Q: The target is a DUF982 domain-containing protein: MAIAVREAMKQIRFDRPVRISFGKPGKTRLVHTVWEASECLANDKWPDHNGPMFEMADVALRGATQGQVTAQEARQAFADAALEARILVVTARSKRTHGGQATPSSASSSSTSPKSRSSSS

The starting binder is a nanobody, numbered sequentially rather than by an antibody scheme: EVQLVESGGGLVQPGRSLTLSCAASGFTKEPRFAGWYRQAPGKQRELVAAIFKEVTYGADSVKGRFTISRDNAKNSIYLQMNSLRPEDTALYYCAAGFGGADPRFFYWGQGTQVTVSS

Structure prediction before any mutation:
């Protein structure tokens, strides 16, 4: 049973790997599968095992092995846990996509503060 | 604007049951993640039970005794606590995540006290 679950987790691949800053300073790691993500979360090197996004990622990765959660959803939950832990490494392309859509809300007739070109809502 | 309000806590004897409820308001979508956390005095907050999509989780310390469920029609999340023990005494918090795992859309309630004492 445990061996079969572990093999299933290794077969569930993310459509795109998640890059994290993990281990030695300056080193990054590509995480390609549910198994690799689960091992990263369980590792002592993970900065904080008590965050809400950490807990959500643990649940989502388990759900992916049971077919209740898609690999894309599990990837997103893992990436958000890495962001919470301040170890998510974004690519230039991912960062531009995320930050290049300033705010979707329209301008209002109120005065606006200058300065924040990459604002988020 | 999203608010989570817990209820159902109280003082009970060991071996008894309680049902905690969490009413969610101020949102237009049902949460993808819902969970119950607890914090005893002097301890860190811990996840007790969670539900993500169709999958449930229960911590080892409460396995077989606590069951999480949700009723999306009532925007409510429940924790059925059976066979309560003194070590279950804690402040219980409801939590919900509405933007997948995006931490900007993760919300906490104020907590409801559960005290198990003979």
């Amino acid at each position: 049973m445990a061996i079969a679950v572990r093999e299933a987790m290794k077969q569930i691949r993310f459509d795109r790997p998640v890059r994290i800053s993990f281990g030695k300073p300056g080193k990054t790691r590509l995480v390609h599968t549910v198994w690799e993500a689960s091992e990263c979360l369980a590792n002592d090197k993970w900065p904080d095992h008590n965050g809400p996004m950490f807990e959500m990622a643990d649940v989502a990765l388990r759900g992916a092995t049971q077919g209740q959660v898609t690999a894309q959803e599990a990837r997103q939950a893992f990436a958000d846990a890495a962001l919470e832990a301040r170890i998510l490494v974004v690519t230039a392309r991912s960062k531009r996509t995320h930050g290049g859509q300033a705010t979707p809300s329209s301008a209002s007739s109120s005065s606006t503060s200058p300065k924040s070109r990459s604002s988020s809502s | 604007e999203v608010q989570l309000v817990e209820s159902g806590g109280g003082l009970v004897q060991p071996g008894r049951s309680l049902t905690l409820s969490c009413a969610a308001s101020g949102f237009t979508k049902e949460p993808r993640f819902a969970g119950w956390y607890r914090q005893a005095p002097g301890k860190q907050r811990e996840l007790v039970a969670a539900i993500f999509k169709e999958v449930t989780y229960g911590a080892d310390s409460v396995k077989g005794r606590f069951t999480i469920s949700r009723d999306n029609a009532k925007n409510s999340i429940y924790l059925q606590m059976n066979s309560l023990r003194p070590e279950d005494t804690a402040l219980y918090y409801c939590a919900a995540g509405f933007g997948g795992a995006d931490p900007r859309f993760f919300y906490w309630g104020q907590g409801t006290q559960v005290t198990v004492s003979s």

A: All structures here, and the effects of all mutations, are inferred from computer predictions rather than measured.

Q: What does A101->Y, in the binder's CDR3, do?

A: It is predicted to impair binding. A101 hydrogen-bonds to target D80 through its backbone, and with tyrosine there the binder has no reliable placement. That bond needs no particular side chain, so the ring's bulk may be the difficulty.

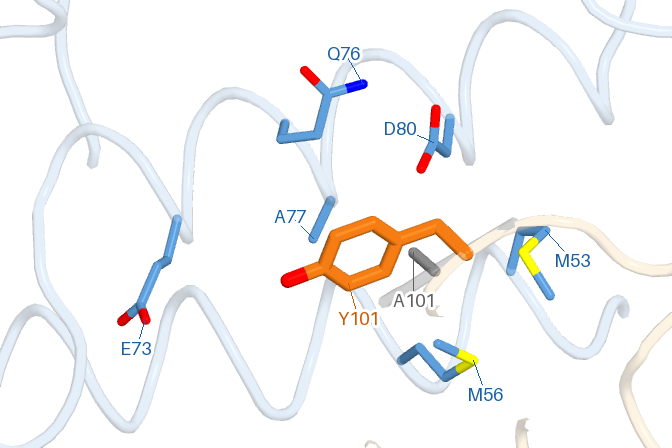
A101->Y is shown with the old side chain in gray, the new one in orange and target residues, including Q76, A77 and D80, in blue. The close-ups each come from a single predicted structure, whose polar contacts are dashed; the text goes by what most predictions agree on, which may be fewer bonds.

Q: And R32->T, in CDR1?

A: The modelled interaction is about unchanged. R32 only grazes target E73, and threonine makes no lasting contact. The binder shifts, so that its Y37 hydrogen-bonds to target E55 and its K53 rests against E73, without net benefit. The starting design remains the parent, on which the next variant is built.

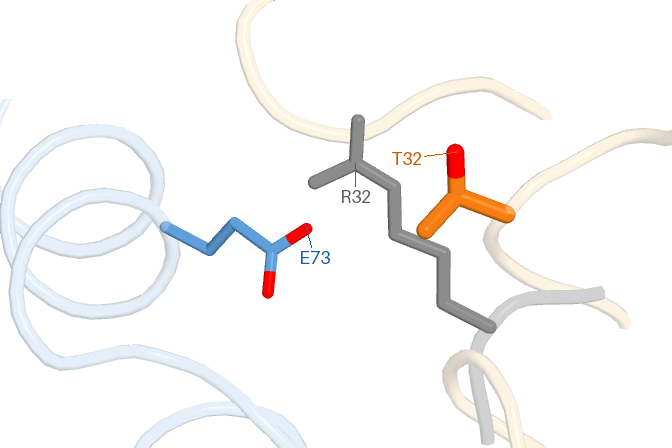
R32->T is shown beside target E73.

Q: What about its neighbour, F33->N?

A: The modelled interaction gets weaker. F33 lies against target M56, whereas the asparagine variant cannot be placed with confidence. A small polar amide is probably a poor substitute for a ring against methionine's nonpolar side chain.

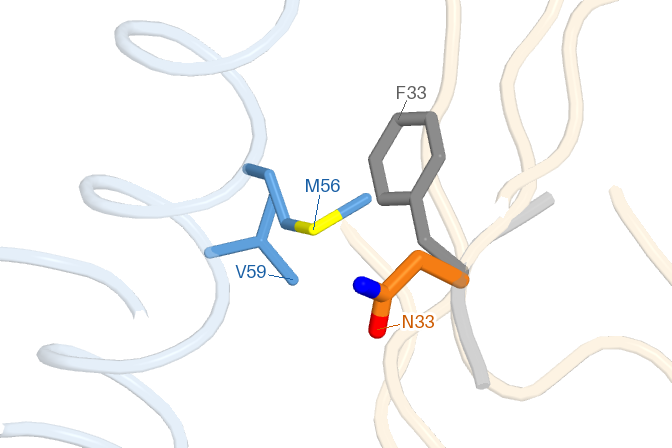
F33->N is overlaid on the parent's pose, with target M56 and V59.

Q: How do A50->V and Y57->H in CDR2 fare with F106->Y in CDR3?

A: Predicted binding stays about level, and the parent is kept. Valine reaches target V59 more fully than alanine does, while histidine keeps V59 but gives up tyrosine's contact with target R62. Y106 sits on target P52 and M53, as F106 does. The pose shifts and binder A101 loses its bond to D80, so gains and losses may cancel.

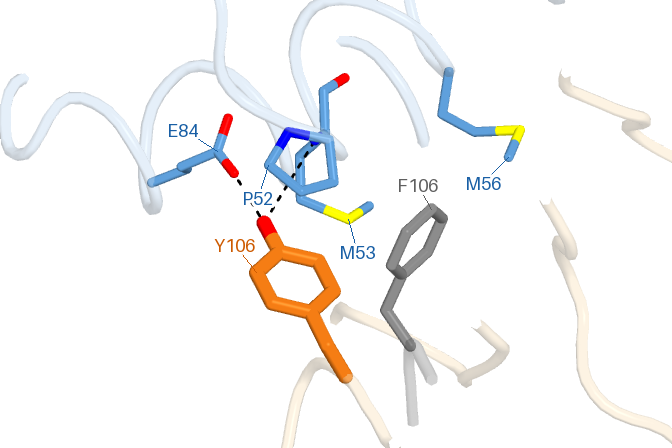
F106->Y is shown with target P52, M53, M56 and E84.

Q: What happens with F52->L and Y57->F in CDR2, plus A101->D?

A: Together they weaken the modelled interaction, leaving the pose uncertain. In the parent, F52 covers a nonpolar target patch of M56, V59, A60 and V69, which leucine may fill less well. Position 57 also loses its hydroxyl near target R62, and aspartate brings a like charge toward target D80. Any of these could contribute.

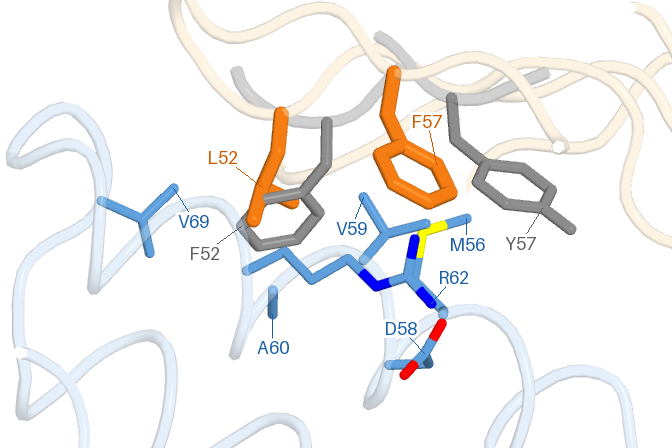
F52->L and Y57->F are shown with target residues including M56, V59, R62 and V69.

Q: And V55->Q in CDR2, with D102->R and P103->H in CDR3?

A: This variant is predicted to impair binding severely, and no dependable pose emerges. The parent's V55 sits against target G63 and Q68, while D102 and P103 only brush target D80 and M53, respectively. Making position 55 polar or removing proline's restraint on the loop could be costly, but the effects are not separated.

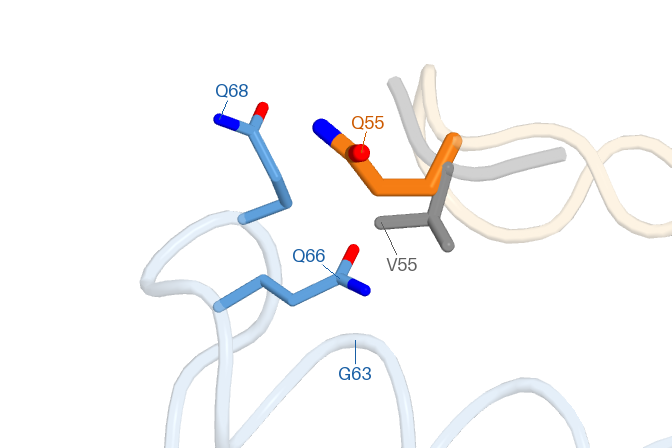
V55->Q is superimposed on the parent's pose near target G63, Q66 and Q68.

Q: What does F33->K do?

A: It makes the modelled interaction weaker. The ring that meets target M56 is gone, and the binder's position becomes unclear. Lysine has a long hydrocarbon stem, but its flexibility and charged tip seem ill suited to this spot.

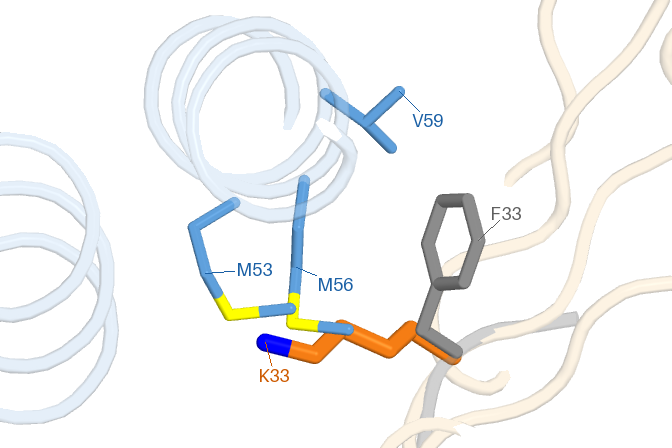
F33->K is laid onto the parent's pose, with target M53, M56 and V59.

Q: And F52->A on its own?

A: Predicted binding falls sharply, with no trustworthy placement. A methyl group cannot span target M56, V59, A60 and V69 as the ring does. As the only mutation, it suggests that F52 is a main hydrophobic anchor.

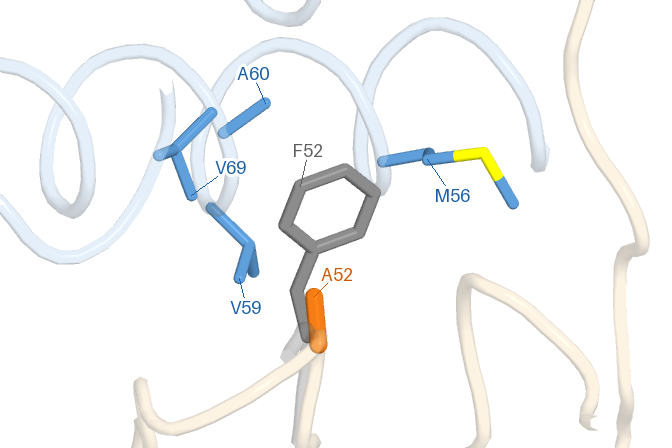
F52->A is overlaid on the parent's pose against target M56, V59, A60 and V69.

Q: How does G100->A, in CDR3, turn out?

A: It makes little difference to the modelled interaction and is not kept. Glycine has no steady partner, and alanine only skims target D80. As the pose shifts, binder K53 gains packing on target E73 and binder V55 on V69, but binder F52 leaves V59.

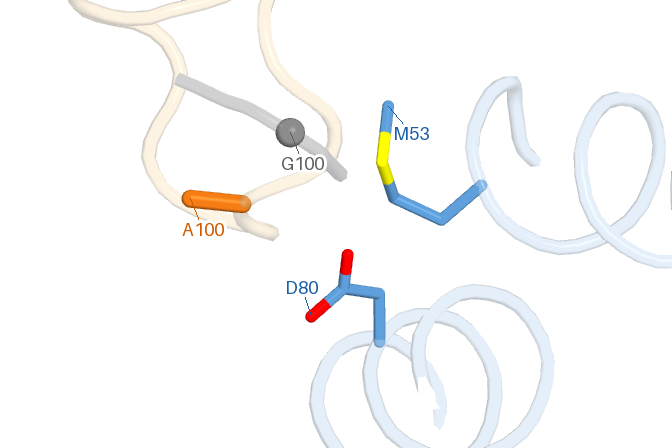
G100->A is shown near target M53 and D80, with the parent laid onto the new pose.

Q: What about E54->S and Y57->W in CDR2, with D102->R?

A: Binding is predicted to be much the same, so the parent stays. Serine hydrogen-bonds to target Q68, which glutamate hardly reaches, and tryptophan keeps tyrosine's partners, target V59 and R62. R102 has no stable contact. Binder Y37 also bonds to target E55 and K53 settles against E73, showing that added contacts need not bring a gain.

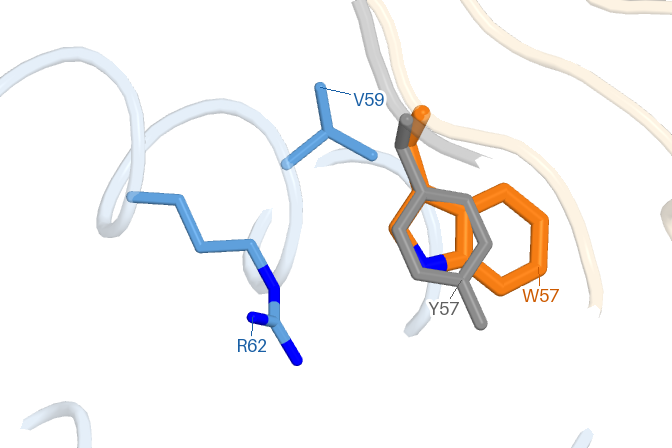
Y57->W is shown with target V59 and R62.

Q: What comes of K53->D in CDR2, with G97->R and F106->I in CDR3?

A: The modelled interaction gets much weaker, and the pose is unresolved. K53 forms a salt bridge with target E73, which aspartate would tend to repel. Arginine adds bulk and charge where G97 just reaches target M56, and isoleucine removes the ring lying on target P52 and M53. Each is a plausible cause, though none is isolated.

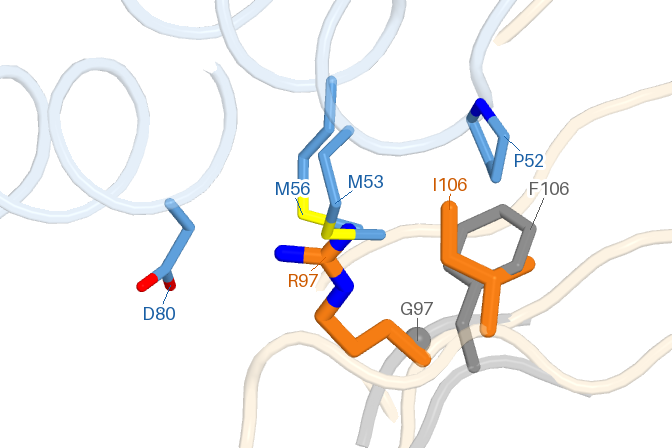
F106->I and G97->R are laid onto the parent's pose, with target P52, M53, M56 and D80.

Q: And V55->L alone?

A: Leucine is predicted to impair binding. Valine fits against target G63 and Q68, but this slightly longer side chain leaves no convincing pose. Both are nonpolar, and the contacts do not explain the loss.

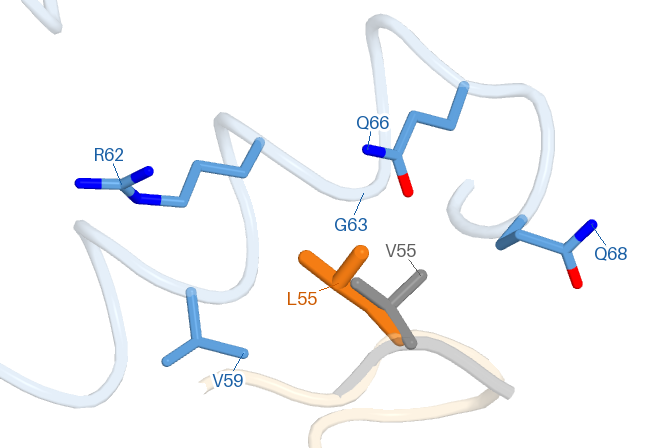
V55->L is superimposed on the parent's pose near target residues including G63, Q66 and Q68.

Q: How about R32->H, F52->A and F106->W together?

A: They greatly weaken the modelled interaction, and the binder cannot be positioned reliably. Losing the F52 ring could suffice, given its effect alone. That obscures whether histidine is tolerated near target E73, or tryptophan on target P52 and M53.

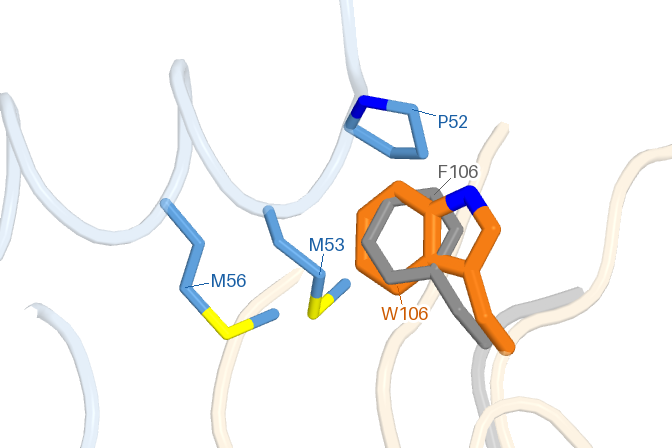
F106->W is overlaid on the parent's pose beside target P52, M53 and M56.

Q: And V55->F alone?

A: The modelled interaction gets much stronger, and this variant becomes the parent. Phenylalanine keeps target G63 and Q68 and extends to V59, R62 and Q66. Glycine leaves an opening on a helix surface, which a flat ring may cover in a way that branched leucine cannot. The pose also shifts: binder F33 and A50 meet target V59 as F52 leaves it, Y37 bonds to target E55, and A101 loses its bond to D80.

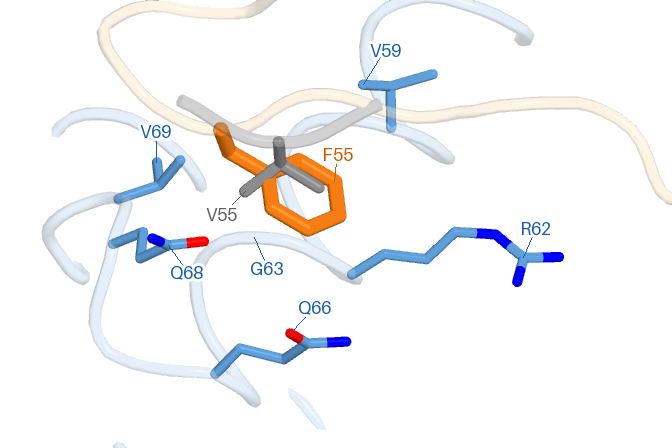
V55->F is shown with target V59, R62, G63, Q66, Q68 and V69.

Q: On that parent, what does F55->E do with G99->N and G100->L in CDR3?

A: A large loss of binding is predicted, with no settled pose. Glutamate puts a charge where the ring covers the surface around target G63. The glycines make only glancing contact around target D80, but may allow a loop shape that larger residues disfavor, so the loss cannot be assigned to position 55 alone.

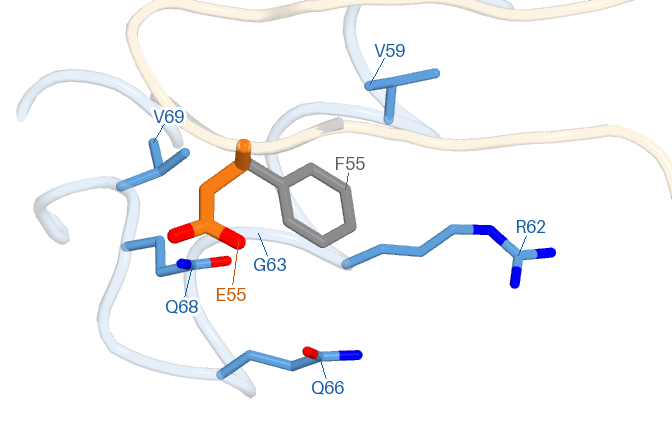
F55->E is laid onto the parent's pose, with target residues including V59, R62 and G63.

Q: What about F33->S?

A: The modelled interaction weakens. F33 now lies against both target M56 and V59, while serine scarcely reaches M56. As with asparagine and lysine, lost ring packing is the likely reason.

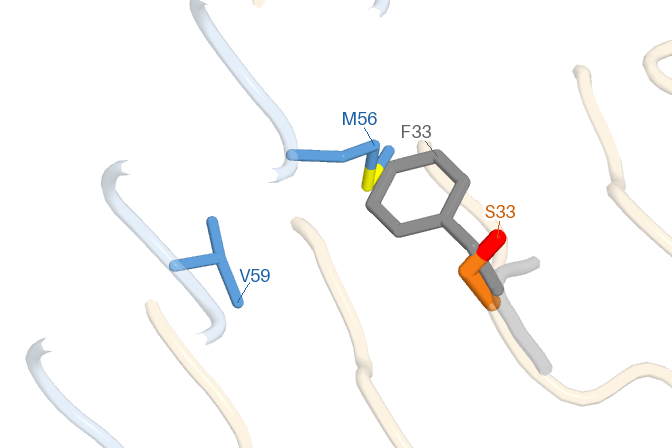
F33->S is shown with target M56 and V59.

Q: How do R32->T and A34->M in CDR1 fare with K53->S?

A: They are predicted to improve binding, and all three join the parent. Serine replaces lysine's salt bridge and packing at target E73 with a hydrogen bond. Neither T32 nor M34 holds a target contact. Binder F52 gains target E73 and A77, while framework L47 leaves target E55. A shorter residue at 53 may let F52 approach, but no mutation can be credited individually.

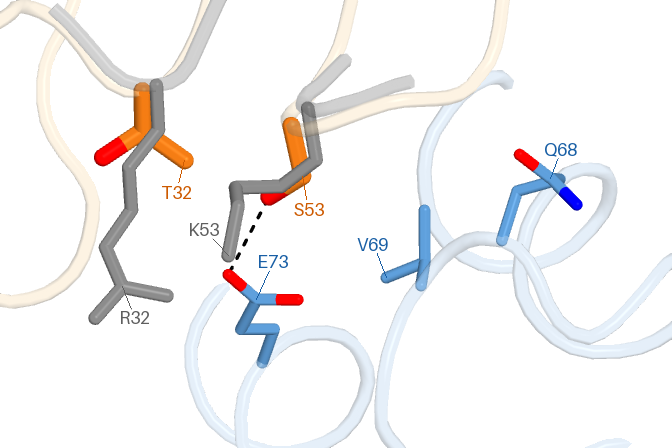
K53->S and R32->T are shown with target Q68, V69 and E73, the parent laid onto the new pose.

Q: And F33->Y, with G99->P and Y107->H in CDR3?

A: The modelled interaction gets stronger, and these mutations are carried forward. Tyrosine preserves the ring contact with target M56 and V59. Where G99 merely brushes target Q76 and D80, proline nestles against Q76 and A77 and may stiffen the loop. Position 107 has no steady contact before or after. In the shifted pose, binder L47 regains target E55 and W108 meets target P52, while Y37 loses its hydrogen bond. The gain belongs to the combination.

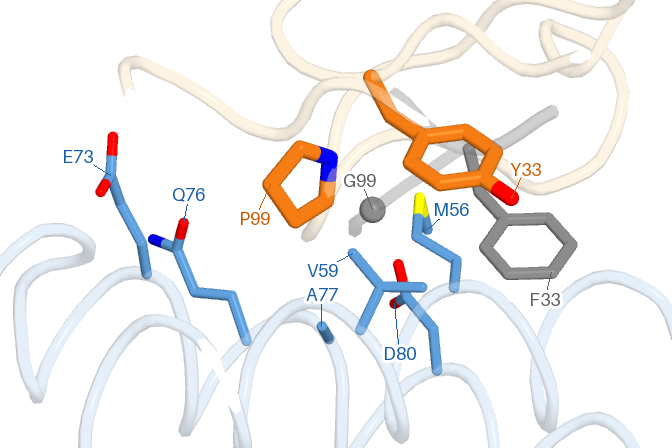
G99->P and F33->Y are shown with target residues including M56, V59, Q76 and A77.

Q: Which design comes out best overall?

A: The one carrying R32->T, F33->Y, A34->M, K53->S, V55->F, G99->P and Y107->H is predicted to bind far better than the start. Its sequence is: EVQLVESGGGLVQPGRSLTLSCAASGFTKEPTYMGWYRQAPGKQRELVAAIFSEFTYGADSVKGRFTISRDNAKNSIYLQMNSLRPEDTALYYCAAGFPGADPRFFHWGQGTQVTVSS

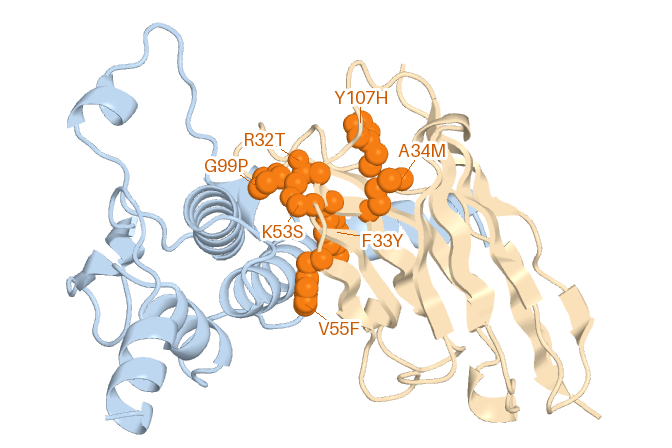
The final complex shows the target in pale blue and the binder in pale orange, with side chains that differ from the start as orange spheres.

Q: What does this target want from a binder?

A: The predictions favor aromatic rings along the target's helical surface from P52 to G63. In the confidently modelled final complex, binder F55 covers the area around G63, F52 lies on M56, A60, V69 and E73, and Y33 meets M56 and V59. Binder Y57 rests on V59 and R62, F106 on P52 and M53, and W108 on P52.

Around these rings, the favored design has small residues: S53 hydrogen-bonds to target E73, P99 fits against Q76 and A77, and the G100 backbone bonds to D80. Framework R45 adds a salt bridge to target E55.

The predictions disfavor shrinking F52, replacing the ring at 33 with a small polar or charged side chain, and putting tyrosine at 101. Acidic residues facing E73 or D80 are suspect too, though they appear only in combinations. At 55, nonpolar character alone is not enough: leucine is predicted to impair binding, while phenylalanine is predicted to improve it greatly.